The target was a bacterial protein-tyrosine-phosphatase.

Target sequence: MAGTSDRPRHFLFVCGRNRWRSPTAEAIFAGRGGLLTMSAGLSPDAEVPIDADLVSWADRIFVMERSQLRKLKRQFGALLAERRVVSLDIPDRYRFMEPALVDQLERKMRPFLR

Starting antibody Fv, with its heavy (H:) and light (L:) chains each numbered sequentially: VH: EVQLVQSGAEVKKPGESLKISCKGSGYTFTADSIGWVRQMPGKGLEWMGMILPNSGKIYYSEKFKVQVTISADKSISTAYLQWSSLKASDTAMYYCARQDLFLGHALLYWGQGTLVTVSS VL: DIVMTQTPLSLSVTPGQPASISCRSSQSLLDSQGVTYLHWYLQKPGQSPQLLIYEVSNRLSGVPDRFSGSGSGTDFTLKISRVEAEDVGVYYCMQNIKRPRTFGQGTKVEIK

Structure prediction before any mutation:
Amino acid sequence: MAGTSDRPRHFLFVCGRNRWRSPTAEAIFAGRGGLLTMSAGLSPDAEVPIDADLVSWADRIFVMERSQLRKLKRQFGALLAERRVVSLDIPDRYRFMEPALVDQLERKMRPFLR
Amino acid sequence: EVQLVQSGAEVKKPGESLKISCKGSGYTFTADSIGWVRQMPGKGLEWMGMILPNSGKIYYSEKFKVQVTISADKSISTAYLQWSSLKASDTAMYYCARQDLFLGHALLYWGQGTLVTVSS
Amino acid sequence: DIVMTQTPLSLSVTPGQPASISCRSSQSLLDSQGVTYLHWYLQKPGQSPQLLIYEVSNRLSGVPDRFSGSGSGTDFTLKISRVEAEDVGVYYCMQNIKRPRTFGQGTKVEIK
């Protein structure tokens, strides 16, 4: 550790409605290697609508689609200038904890879990 | 097993404050929302709002936004519903409930209810 | 807010006869992925509400197969093929496609 703080890394997972993909990611990575996870959605009808507080809370932000990356930058551009946002490129065709979704998330997140 | 255990029945007078509780067990309390539902005597169910204990974000139904305060203390896995000044019209049964993400986020787990009676 | 309208508000049924409860929403409950966010609850006398059916037609484990749900878009129906004494109580539809979540007014089912 860097010798100053034992604060867990904050990962925010983002999809459209925050019903399936981002809640799955939040659930499967919670507590790993000192992570603290949350999830949100870009739709105004999302279960947890993303806002400036959540963006500021996150050390890293993972969206599921490149269009979501563009929406996020449009809405929060100034807050994102110093942050890394990654698109995982996982299509909107999975239910919560579906095995194929979990497998894709595990593979795509591996470089970030070190 | 998932359980939501609410504080006991309350008999209060108009103008008094009250804070009722809902303690969760058998799951990670911070992982999902806790909602509150009101049922006035002889009436139906009304969703009041919810809290996400991890972030502290609170979402109210507009009807209840200024009438109650929703809160949580994640260190003891407890959600709260609070009035600063009770009215007779606050007489009702109050339920806490938790959704289940596998079941379309439907409210699967319910507390036993807390009856609040406000009378002079 | 999405308004949920149930009919009838009260239903008195001879044991063994069918019952049918209608729920209509003021907006579509169907999302872009083809999921419909309509759920049915039963509140038996003196008890907390309990989930019966989620996403229109899926019975929760332990719910008898005499209960069935159907519908789409804005019009939904709960049917009980043969009403039994244990089925008495108030039935509610509920939507969770948007906040705030909203319930129908309830349909009280009684035995004649």

All structures, gains, losses and ties described here were computed rather than measured.

The first variant, H:Q99K/H:H105D/L:I97L, was a large predicted regression from the starting design. Originally, H:Gln99 hydrogen-bonded to target Glu47, H:His105 lay against target Arg19 and Trp20 and bonded to the Arg19 backbone, and the backbone of L:Ile97 bonded to target Arg17 and Arg19. The variant could not be placed reliably on the target, and no single substitution could be blamed. The starting sequence remained the working design.

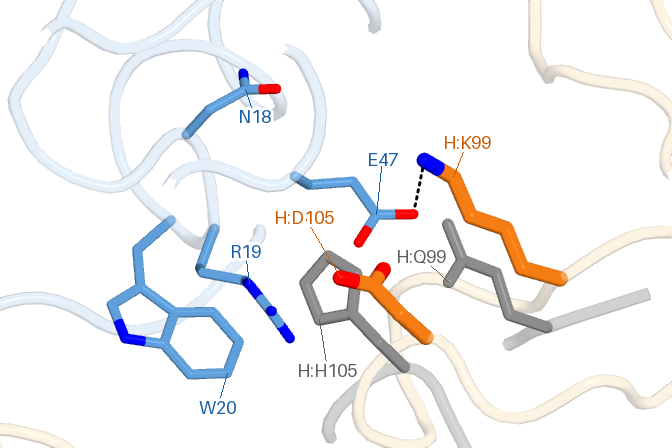
H:H105D and H:Q99K near target Asn18, Arg19, Trp20 and Glu47, with old side chains gray, new ones orange and target residues blue. Dashes in these pictures mark polar contacts in a single prediction; only those that persist from model to model count as bonds in the text.

With H:L52N, predicted affinity was far higher than that of the working design. Leucine and asparagine at this CDR-H2 position both rested on target Val48, and H:Lys57 now reached that valine too. The smaller, polar amide may have suited a partly exposed site, although the contacts hardly explained so large a gain. The substitution was carried forward.

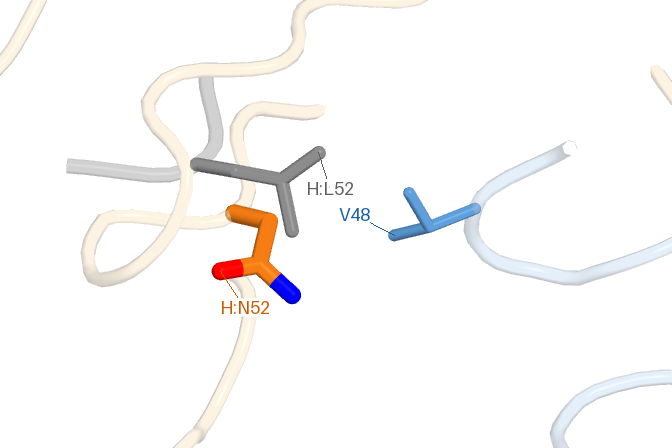
H:L52N beside target Val48.

H:H105N, in CDR-H3, was expected to weaken the complex greatly. The histidine had touched target Arg19, Trp20 and Glu47 while bonding to the Arg19 backbone, whereas asparagine gave no dependable binding geometry. An amide can form hydrogen bonds, but it probably could not replace the reach and flat face of the ring. Histidine stayed.

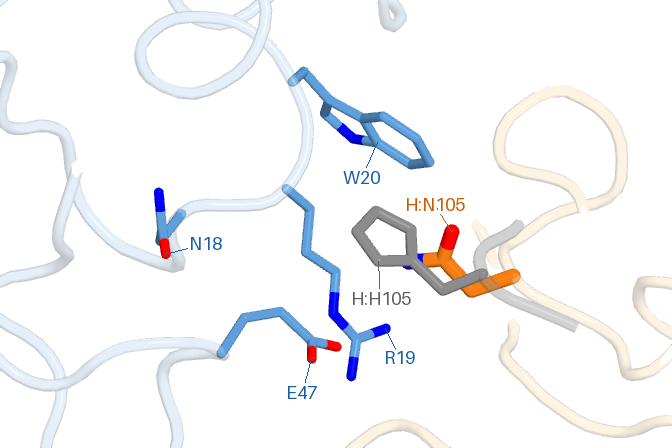
H:H105N with target Asn18, Arg19, Trp20 and Glu47.

H:L101F, in the same loop, was modelled as a large step back and was discarded. Leucine had fitted against target Pro23 and Phe96, but with phenylalanine the antibody's placement became uncertain. Both side chains are hydrophobic, so the bulk and rigidity of the ring were the likelier problem.

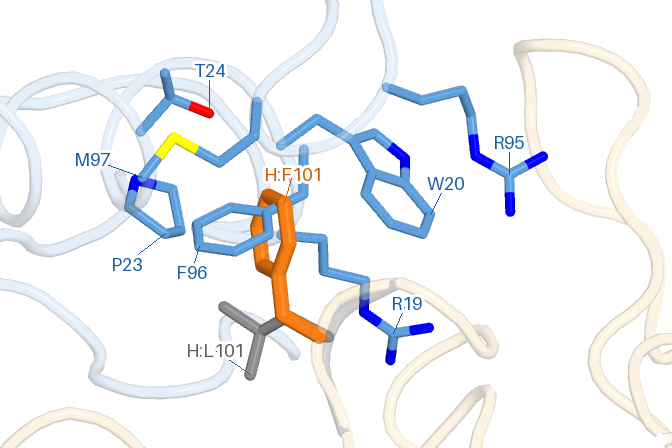
H:L101F laid onto the earlier design's pose, near target Pro23, Phe96 and their neighbors.

The computed affinity of H:G104D was far lower than the working design's. This CDR-H3 glycine had only grazed target Trp20, and the variant yielded no trustworthy complex. Aspartate may have crowded the interface, introduced an unfavorable charge or prevented a backbone turn open to glycine, which was retained.

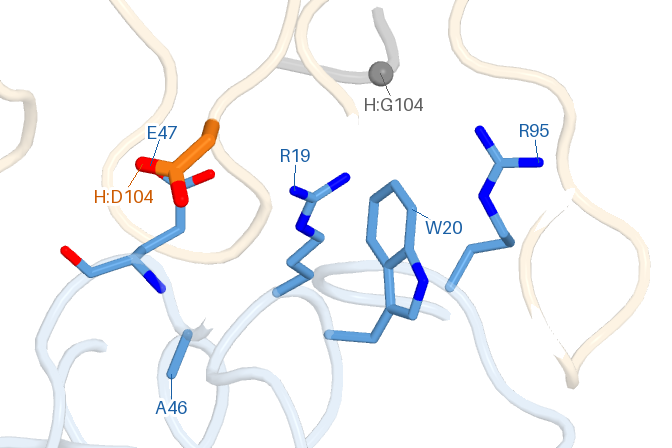
H:G104D laid onto the earlier design's pose, near target Arg19, Trp20, Ala46, Glu47 and Arg95.

H:I58S/H:L108K/L:Y37F was expected to strengthen the complex, and it became the working design. Neither heavy-chain position had a lasting target contact before or after. In CDR-L1, removing the hydroxyl of L:Tyr37 cost a hydrogen bond to target Arg17, but the ring stayed against target Arg19 and Trp20. Nearby, L:Gln33 gained a bond to the backbone of target Asp92 and contact with target Arg93. The loop may have settled more favorably, but the benefit could not be assigned to one substitution.

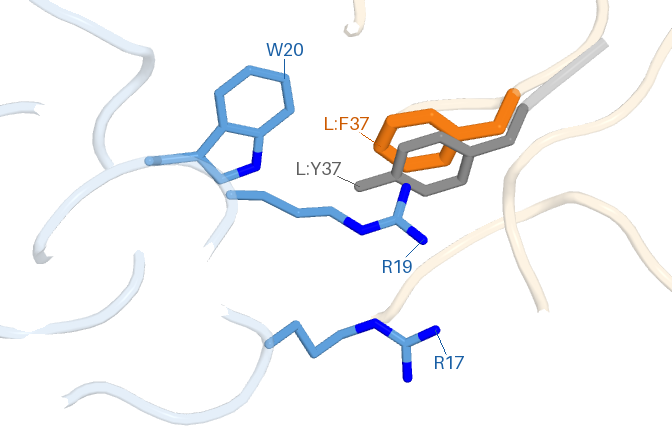
L:Y37F with target Arg17, Arg19 and Trp20.

H:L101K was a predicted improvement and was also adopted. Lysine lay against target Pro23 and Phe96 as leucine had, while H:Lys57 lost contact with target Val48 and L:Gln33 with target Arg93. These contacts did not account for the gain. Plausibly, lysine's flexible hydrocarbon stem fitted where phenylalanine could not, while its charged tip remained in water.

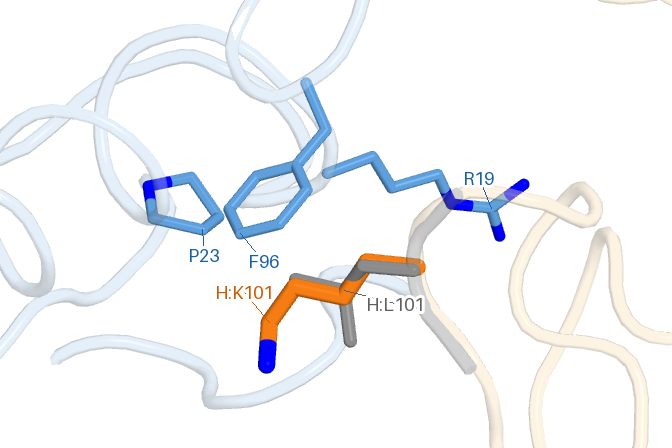
H:L101K with target Arg19, Pro23 and Phe96.

For H:Y59F, in CDR-H2, modelled affinity was about the same as the working design's. Either ring covered target Val48 and Pro49, and H:Lys57 regained its contact with that valine. The hydroxyl therefore seemed to contribute little. With no clear gain, tyrosine was kept.

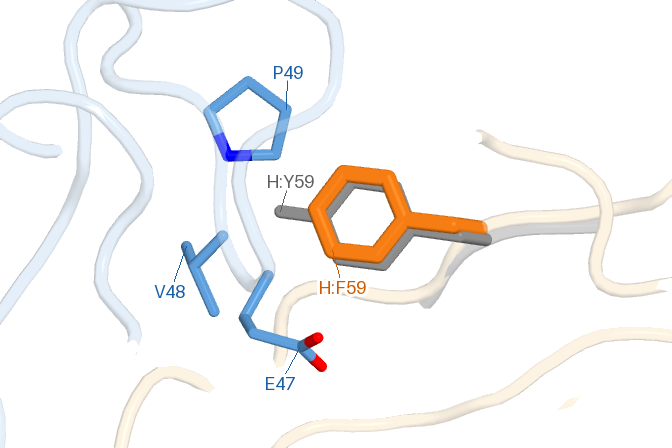
H:Y59F beside target Glu47, Val48 and Pro49.

H:S55N was expected to leave the complex about as stable as before, and it was not adopted. Serine and asparagine both leaned on target Met38 from CDR-H2, so one small polar side chain apparently served as well as the other.

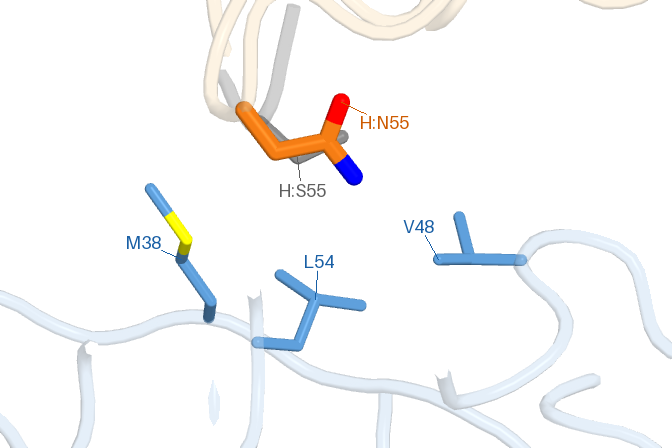
H:S55N near target Met38, Val48 and Leu54.

H:F102V/L:Q33V/L:I97Q brought no appreciable predicted change. H:Phe102 had pressed against target Phe96 and Met97, whereas valine only brushed target Arg95 and Phe96. L:Val33 could not make glutamine's hydrogen bonds to target Trp20 and Asp92. In CDR-L3, L:Gln97 lost the backbone bonds to target Arg17 and Arg19, and L:Lys98 lost its salt bridge to target Asp45. A new bridge between L:Asp31 and target Arg17 may have compensated in part, but the tie was hard to explain after such losses. The working design stood.

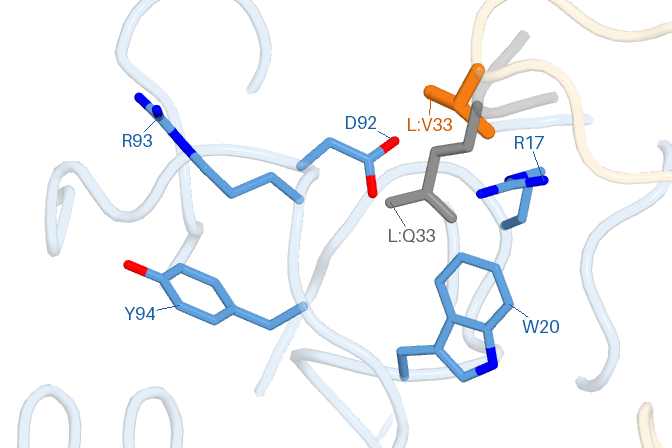
L:Q33V with target Arg17, Trp20, Asp92, Arg93 and Tyr94.

With H:Q99K alone, computed affinity was essentially unchanged, and glutamine remained. Lysine replaced the hydrogen bond from CDR-H3 to target Glu47 with a salt bridge and close packing. The cost of stripping water from the charges may have cancelled their attraction. Together with H:H105N, this result pointed to loss of the histidine as the likely problem in the first variant, although the surrounding sequence now differed.

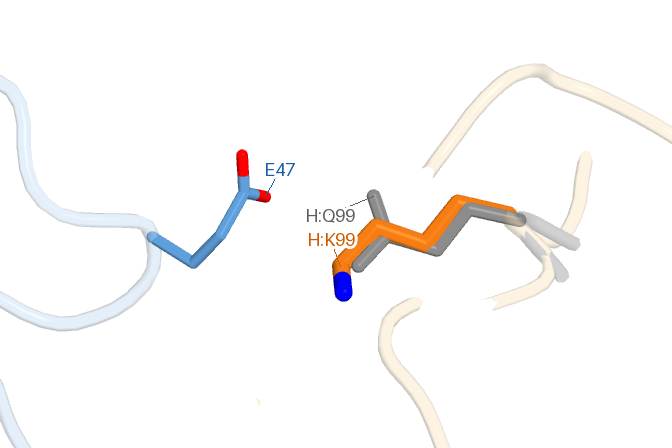
H:Q99K beside target Glu47.

L:F37I was expected to leave the strength of the complex much as it was. Phenylalanine had lain against target Arg19 and Trp20, while isoleucine scarcely reached Arg19. L:Gln33 and L:Ile97 also lost hydrogen bonds, but new ones joined the H:Gly104 backbone to target Arg19 and L:Ser32 to target Asp92, and L:Gln33 touched target Arg93. The loops seemingly adjusted to the missing ring. The substitution was not carried forward.

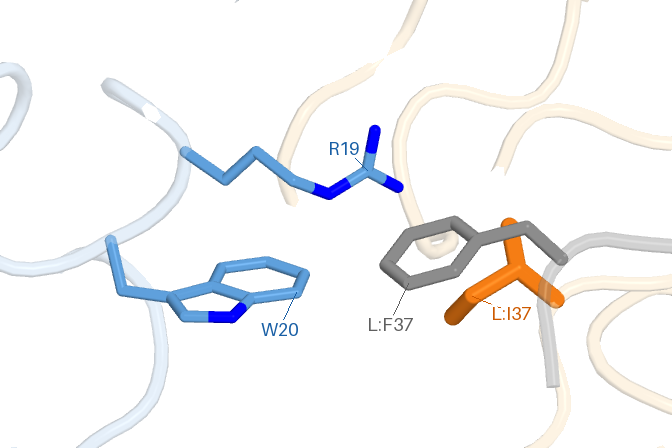
L:F37I with target Arg19 and Trp20.

The charge reversal L:K98E was modelled as roughly level with the working design. Glutamate still touched target Asp45, but lysine's salt bridge gave way to two neighboring negative charges. Water may have screened this pair enough to make its attraction or repulsion unimportant. Lysine stayed.

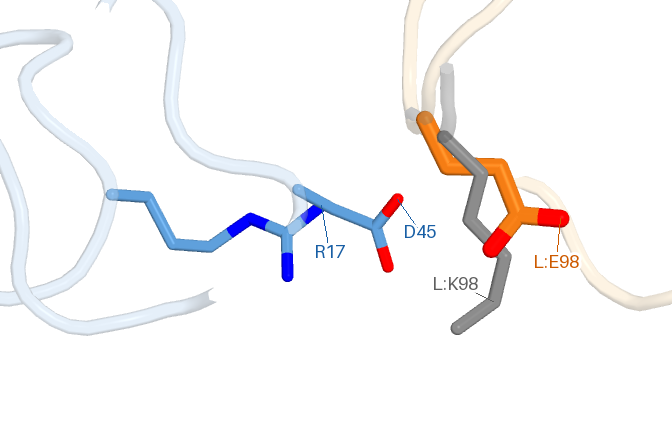
L:K98E near target Arg17 and Asp45.

The predicted affinity of H:S55W/H:F102V/L:I97Q was about equal to the working design's. Tryptophan extended beyond target Met38 to Asp53, Leu54 and Trp57, and H:Asn54 also met Met38. However, H:Lys57 lost its bridge to target Asp53 and its contact with Leu54. H:Val102 again made only glancing contact, L:Gln97 kept the backbone bond to target Arg19 but not Arg17, and L:Gln33 lost its bond to target Trp20. Gains and losses may have balanced, and the variant was set aside.

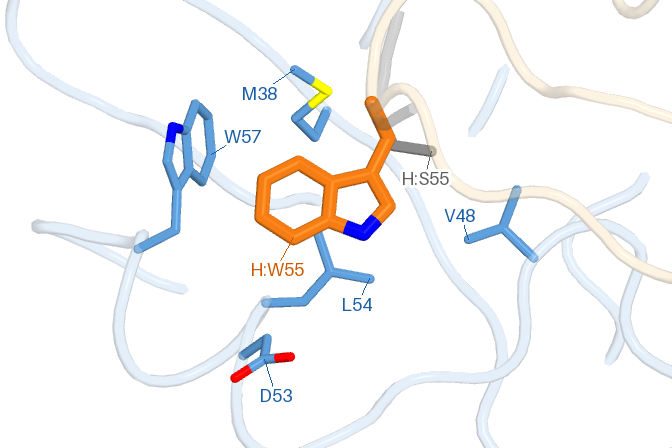
H:S55W with target Met38, Val48, Asp53, Leu54 and Trp57.

The best design overall carried H:L52N/H:I58S/H:L101K/H:L108K/L:Y37F. Its interface was modelled with confidence, and it was predicted to bind far better than the start.

Final sequence: VH: EVQLVQSGAEVKKPGESLKISCKGSGYTFTADSIGWVRQMPGKGLEWMGMINPNSGKSYYSEKFKVQVTISADKSISTAYLQWSSLKASDTAMYYCARQDKFLGHALKYWGQGTLVTVSS VL: DIVMTQTPLSLSVTPGQPASISCRSSQSLLDSQGVTFLHWYLQKPGQSPQLLIYEVSNRLSGVPDRFSGSGSGTDFTLKISRVEAEDVGVYYCMQNIKRPRTFGQGTKVEIK

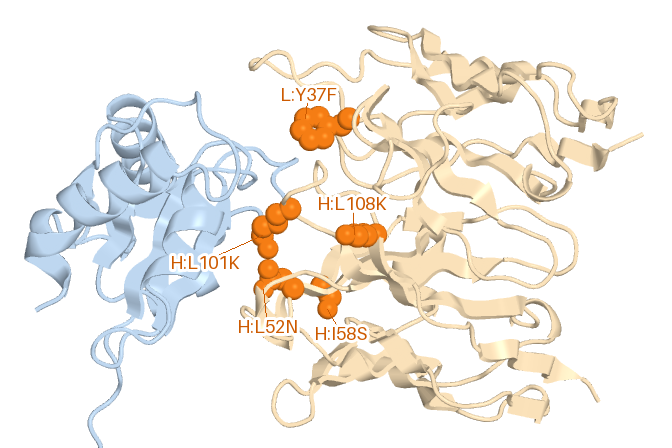
The whole final complex, with the target pale blue, the binder pale orange and side chains that differ from the start as orange spheres.

Against this target, the predictions favored a closely fitted CDR-H3: histidine at H:105 against target Arg19 and Trp20, glycine at H:104, and flexible lysine at H:101 against target Pro23 and Phe96. In CDR-H2, they strongly preferred asparagine to leucine at H:52, beside target Val48. Serine at H:58, lysine at H:108 and phenylalanine at L:37 were favorable as a group.

Around this core, H:Lys57 paired with target Asp51 and Asp53, L:Arg101 with target Glu47, and L:Glu55 with target Arg95, although these charges were never varied. H:55, H:59, H:99, L:37 and L:98 tolerated the alternatives tried, and adding a salt bridge or a larger side chain did not ensure better predicted binding. The substitutions to avoid were phenylalanine at H:101, aspartate at H:104, and asparagine or probably aspartate at H:105.